Scientist: This site on the DnaD domain protein from Planococcaceae mixes acidic side chains, which prefer water, with hydrophobic ones, which prefer burial. How does a binder accommodate both?

The target sequence is MTDKEIMEYLSSFTPETLLIEKNKGFAIRDIDFELIEELREKKLTDEIIKIILYYVLQRACGLRFDAIRDMAEKCVQRKISTRQEAFYLTVEEDFRWRSKREKVNACRCY

The starting minibinder is NSNSLQVKSKMEISLEKFKKLAEKKGFIVHVRERKGKEYMFLSREGRAFDVRILDKSGLEFKGDEEAAELILKIAKEAQ

Predicted starting complex, target first:
Amino acid sequence: MTDKEIMEYLSSFTPETLLIEKNKGFAIRDIDFELIEELREKKLTDEIIKIILYYVLQRACGLRFDAIRDMAEKCVQRKISTRQEAFYLTVEEDFRWRSKREKVNACRCY
Amino acid sequence: NSNSLQVKSKMEISLEKFKKLAEKKGFIVHVRERKGKEYMFLSREGRAFDVRILDKSGLEFKGDEEAAELILKIAKEAQ
Repeated sequence: MTDKEIMEYLSSFTPETLLIEKNKGFAIRDIDFELIEELREKKLTDEIIKIILYYVLQRACGLRFDAIRDMAEKCVQRKISTRQEAFYLTVEEDFRWRSKREKVNACRCY
Repeated sequence: NSNSLQVKSKMEISLEKFKKLAEKKGFIVHVRERKGKEYMFLSREGRAFDVRILDKSGLEFKGDEEAAELILKIAKEAQ
């Protein structure tokens, strides 16, 4: 999918409905909802939150809270406020994540 | 632009009745509270929908048009 297609796809969700649909419509955990509220308390917009969640779900083994929190903190530190800025961060992190996975090699354990 | 439909309606809705009717129609209902407002997330057949009961007299829905019609019907019955 192109960048434009991803942004359009995400526009149809809230952070919560994104996670619920990624869980095949079944209930997600209370801690998943609480994580979203934690990100909102950091003053991240729902648009940025969706991009963070989408990136981690696409690249990791499940919904990894450590990865989500790390990206959220980088958004806060860099004062990222637009979807485009958040998307560029995901591109930067994807390059770092791929390099890290190649060194460890253990990330293939699905 | 055409990815989702937002529907806003002024009606007094019993959350308890709404939940029961939605479950009867095959929805899984997820209820949360945020800043004093109750939010419902419904799912059925792998699709998820954001339904907000706004204050005393409101429903806001984000989802496709087919689901919006069903959700509004349920909301009307839950008054």

Colleague: Every structure and binding effect we discuss is a computational prediction, not a measurement. The starting design has no reliable placement on the target. It is our first reference, meaning the best design so far, against which each candidate is compared.

Scientist: How does F49Y, in the binder's fourth strand, alter the interaction?

Colleague: The predicted interaction is greatly enhanced, and this candidate becomes the reference. The binder now has a defined pose. Yet Y49, with its added hydroxyl, only grazes target T17, so its contacts don't explain the size of the gain.

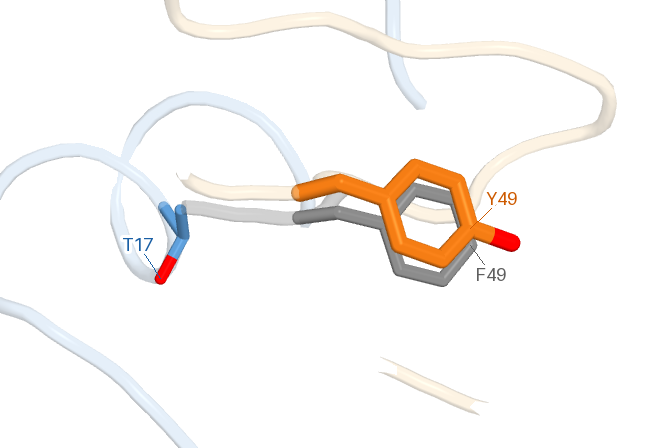
F49Y beside target T17, with the old side chain gray, the new one orange and target residues blue. Each close-up shows one of several predicted models, with close polar atoms joined by dashes; the text counts only contacts that most of the models share.

Scientist: If built, would a candidate with R32E in strand two and Y49L beat the reference?

Colleague: Probably not; it is predicted to fall far short, with no dependable pose. In the reference, binder R32 forms a salt bridge with target D30 and rests against target F33. Glutamate could repel D30, but the tyrosine goes too, so neither substitution takes the blame alone.

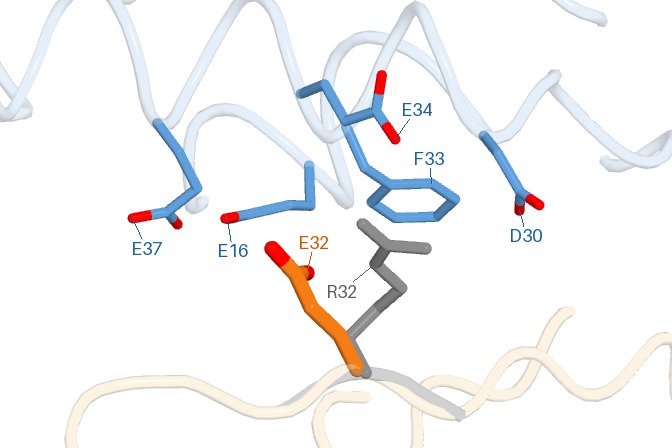
R32E, overlaid on the reference pose, with target E16, D30, F33, E34 and E37.

Scientist: Any binding benefit from R32F?

Colleague: None; it's a large predicted liability. Phenylalanine lies against target F33 and E34 but cannot pair with D30. Binder I28 and H30 also lose contacts, while binder R34 and K35 reach target E41. Packing at position 32 apparently cannot replace the positive charge.

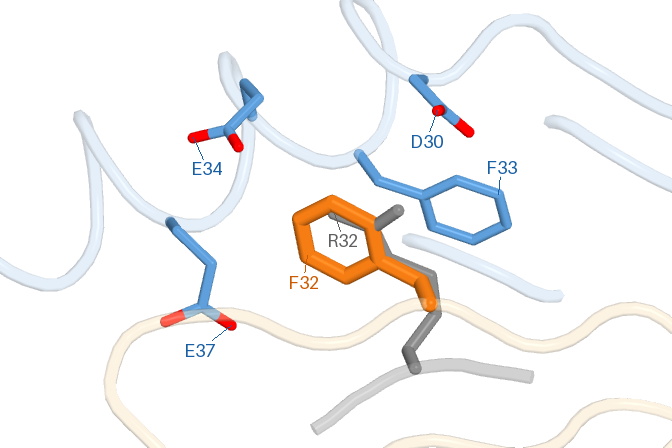
R32F with target D30, F33, E34 and E37.

Scientist: What does Y39R, in strand three, do to the interaction?

Colleague: It diminishes it in the prediction. The tyrosine has no lasting contact, whereas arginine pairs with target E16 but approaches the target's positive R40. Despite new polar contacts elsewhere, binder H30 loses its hold on target I28 and F33, which may outweigh them.

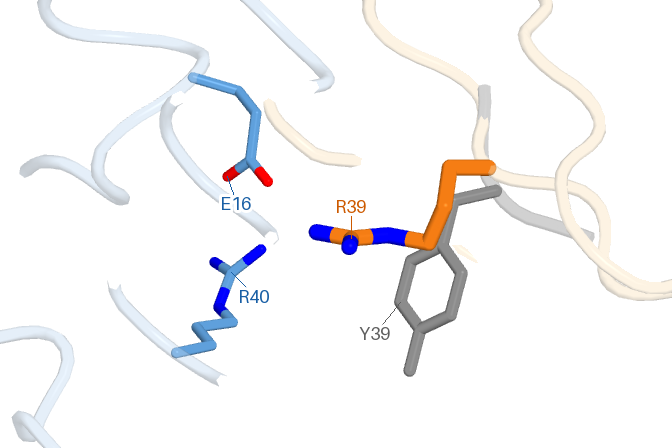
Y39R with target E16 and R40.

Scientist: Would I28V in strand two, together with R47P in strand four, outperform the reference?

Colleague: Probably not; expected binding is far worse, and no clear pose emerges. Binder I28 normally covers target F26 and A27, and binder R47 pairs with target E21. Valine has less reach, while proline removes a charge and can disrupt a strand. Either could be responsible.

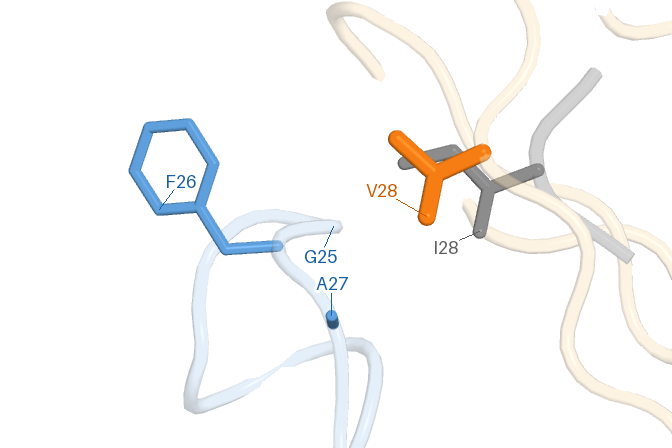
I28V with target G25, F26 and A27.

Scientist: Any benefit from combining H30Q, in strand two, with Y39R?

Colleague: Yes, a predicted benefit, and both enter the reference. Like histidine, glutamine touches target A27 and F33 and hydrogen-bonds to the backbone of target I28, though it gives up target I20. Binder R39 again pairs with target E16, and binder D50 gains a hydrogen bond to target T14. Since Y39R alone does harm, H30Q makes the difference here, perhaps because flexible glutamine keeps the backbone bond that histidine loses alongside R39.

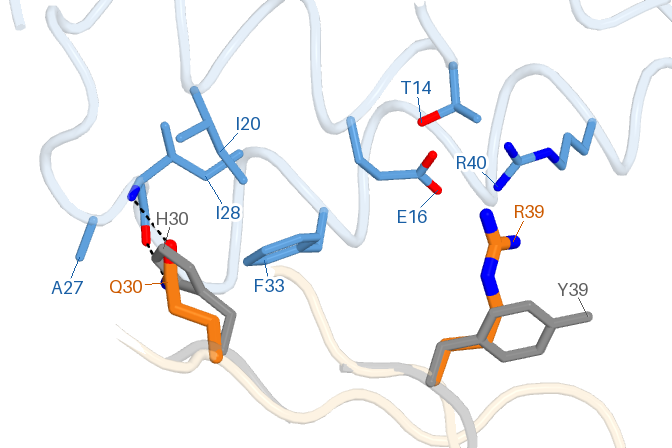
H30Q and Y39R with target T14, E16, I20, A27, I28, F33 and R40.

Scientist: How does Q30F change the interaction?

Colleague: The modelled interaction weakens. The ring nestles against target I20, F26 and A27, but leaves F33 and cannot hydrogen-bond to the target's I28 backbone. That suggests this spot needs a polar partner despite its greasy surroundings.

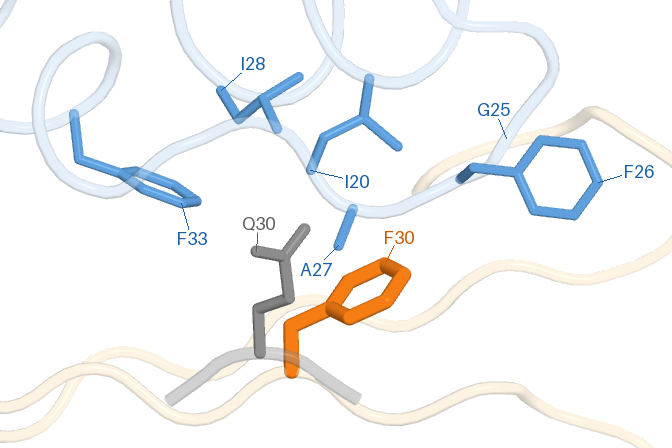
Q30F with target I20, G25, F26, A27, I28 and F33.

Scientist: Suppose K62R, in strand five, were built. Would it bind better?

Colleague: Probably not; it is predicted to be about even, so lysine stays. Lysine hydrogen-bonds to the backbone of target S11 and touches S12, but sits near the target's positive K50. Arginine leans on target T14 instead, and neither arrangement seems preferable.

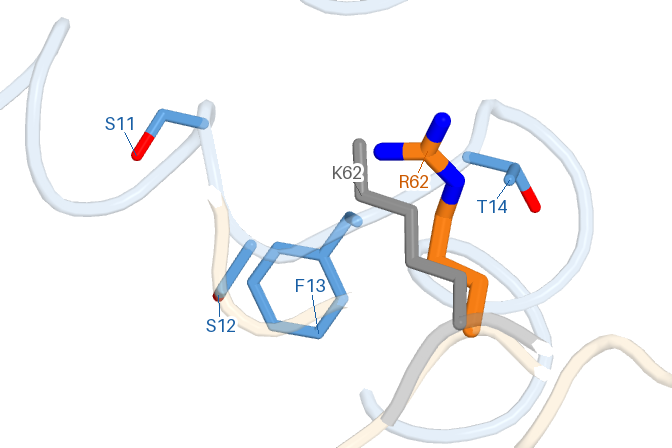
K62R with target S11, S12, F13 and T14.

Scientist: Any gain from R47K?

Colleague: No real gain or harm is predicted, and arginine stays. Its salt bridge with target E21 dwindles to a glancing contact with the shorter lysine, so that bridge appears dispensable.

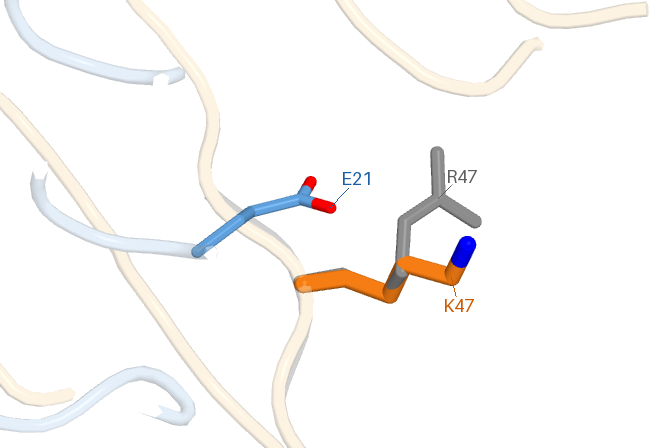
R47K with target E21.

Scientist: How do N3H, in a binder loop, and F41V, in strand three, affect the interaction?

Colleague: Predicted binding drops sharply, and the pose becomes uncertain. In the reference, binder N3 touches target S11 and S12, while binder F41 spans target E16, I20 and F33. Valine plausibly leaves a hollow where the ring sits, but this pair doesn't isolate that effect.

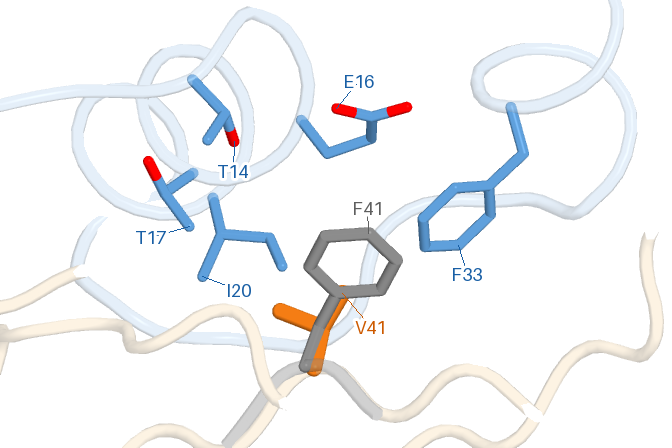
F41V with target T14, E16, T17, I20 and F33.

Scientist: Would a candidate carrying R34Q, in strand two, beat the reference?

Colleague: Probably not; they are computed to be roughly level, so the reference stands. Arginine pairs with target E37 but lies near target R40, whereas glutamine hydrogen-bonds to target E16. Removing an attraction and a repulsion together may cancel out.

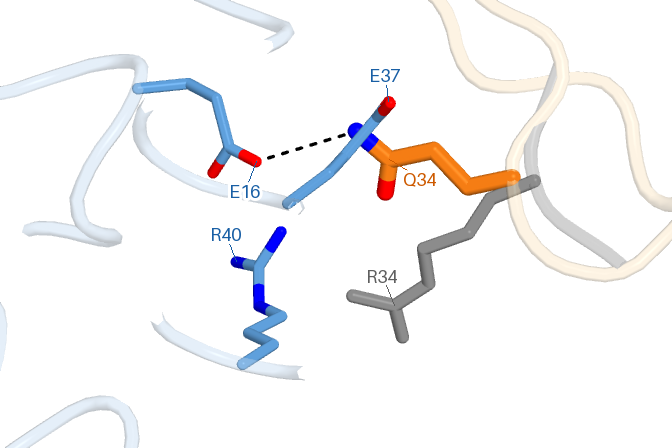
R34Q with target E16, E37 and R40.

Scientist: Does R39G bring any binding benefit?

Colleague: Neither benefit nor harm to speak of is predicted, and it isn't kept. Glycine gives up the salt bridge to target E16 but escapes target R40, and binder F41 picks up target T17. This fits the idea that binder R39 contributes little on balance.

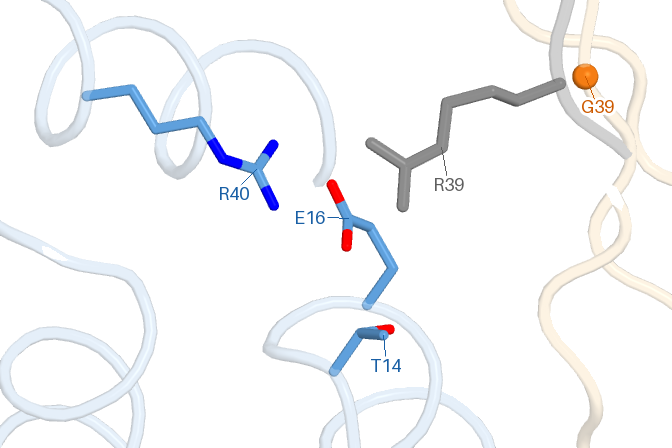
R39G with target T14, E16 and R40.

Scientist: What is the effect of A67I, in the binder's second helix?

Colleague: The predicted interaction is enhanced, making this the new reference. Neither alanine nor isoleucine touches the target consistently. Binder K62 loses both its bond to target S11 and its proximity to target K50. The larger side chain might improve the binder's internal packing, but the contacts don't settle the cause.

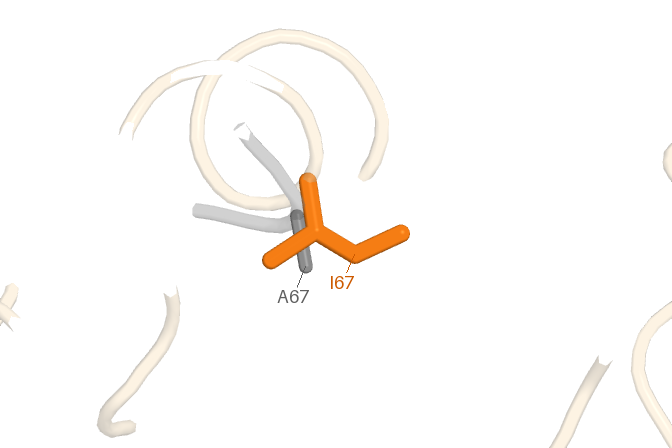
A67I, with no target residue close enough to be drawn.

Scientist: Would D50E, in strand four, come out ahead if built?

Colleague: Probably not; the prediction is a near tie, and aspartate stays. Glutamate loses the hydrogen bond and packing with target T14 while remaining near the negative target E16. A new salt bridge from binder R39 to target E37 may compensate.

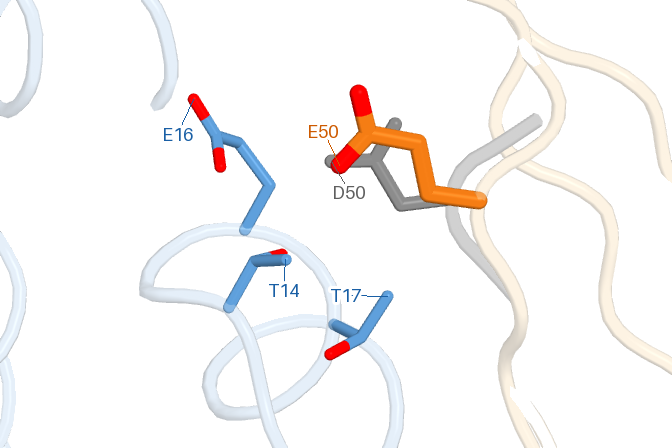
D50E with target T14, E16 and T17.

Scientist: Any advantage from R47K and D50E together?

Colleague: Predicted binding is about unchanged, so neither is adopted. Binder K47 only brushes target E21, and binder E50 lets go of target T14. Even in combination, those losses seem tolerable.

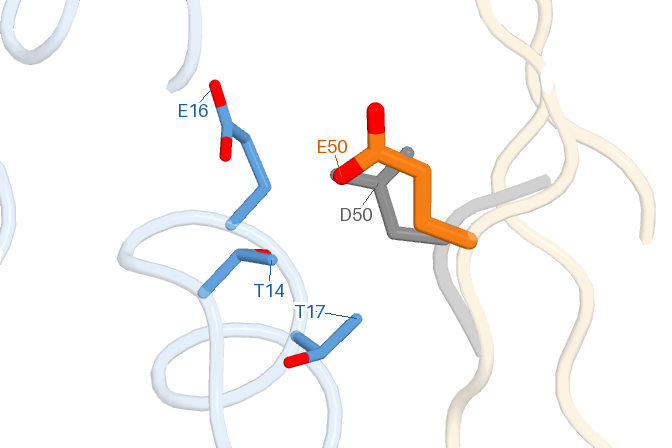
D50E in the paired candidate, with target T14, E16 and T17.

Scientist: With A67I in place, how does Q30F alter the interaction?

Colleague: The computed interaction is greatly diminished. Again the ring meets target I20, F26 and A27 at the expense of the backbone hydrogen bond, and now binder I28 also loses target F26. New salt bridges to target E34 and E41 apparently cannot make up for that.

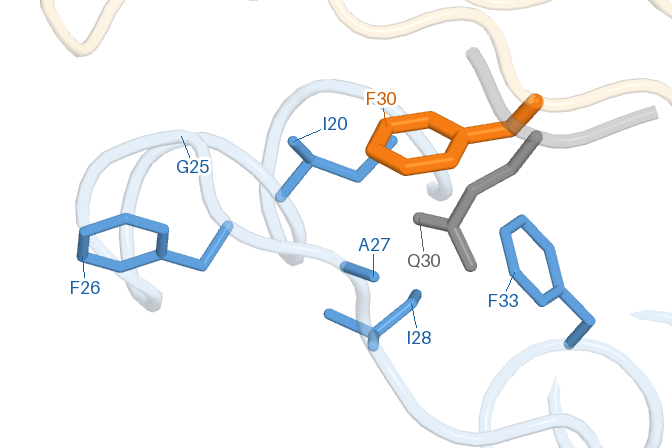
Q30F in the A67I background, with target I20, G25, F26, A27, I28 and F33.

Scientist: Which design is best overall?

Colleague: The one carrying F49Y, H30Q, Y39R and A67I. Its predicted binding is far better than the starting design's, and its interface is modelled with confidence.

Its sequence is NSNSLQVKSKMEISLEKFKKLAEKKGFIVQVRERKGKERMFLSREGRAYDVRILDKSGLEFKGDEEIAELILKIAKEAQ

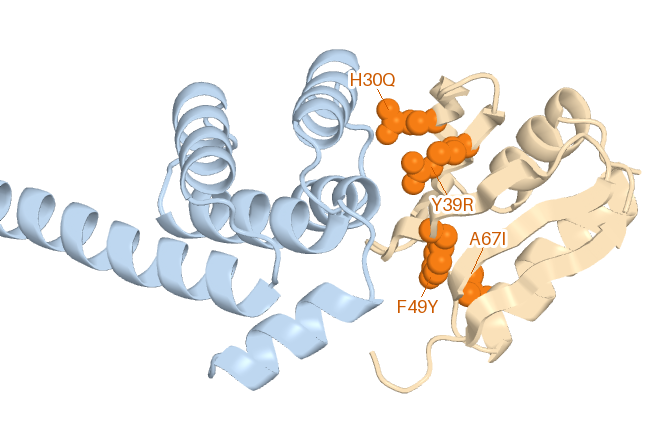
The whole final complex, with the target pale blue, the binder pale orange and side chains that differ from the start as orange spheres.

Scientist: So what does this target want from a binder?

Colleague: The predictions favor a face of strands that covers the hydrophobic patch while satisfying particular polar groups. Binder position 30 suits glutamine, which reaches the backbone of target I28, and position 32 suits arginine, which pairs with target D30 and lies on F33. Bulky hydrophobic side chains provide the cover, binder F41 over target I20 and F33 and binder I28 on target F26, though neither is varied alone. Binder S43 and A48 add hydrogen bonds to target G25 and E21, respectively. Tyrosine at binder position 49 and isoleucine at 67 are favored despite little or no direct contact, while positions 34, 39, 47, 50 and 62 tolerate some change.

The predictions argue against phenylalanine at binder position 30 or 32. Less certainly, since the evidence comes from paired substitutions, they discourage an acid at 32, proline at 47 and smaller side chains at 28 or 41. They also give no reason to chase salt bridges for their own sake: every candidate that gains one to target E41 loses the hydrogen bond to the target's I28 backbone and is predicted to bind worse.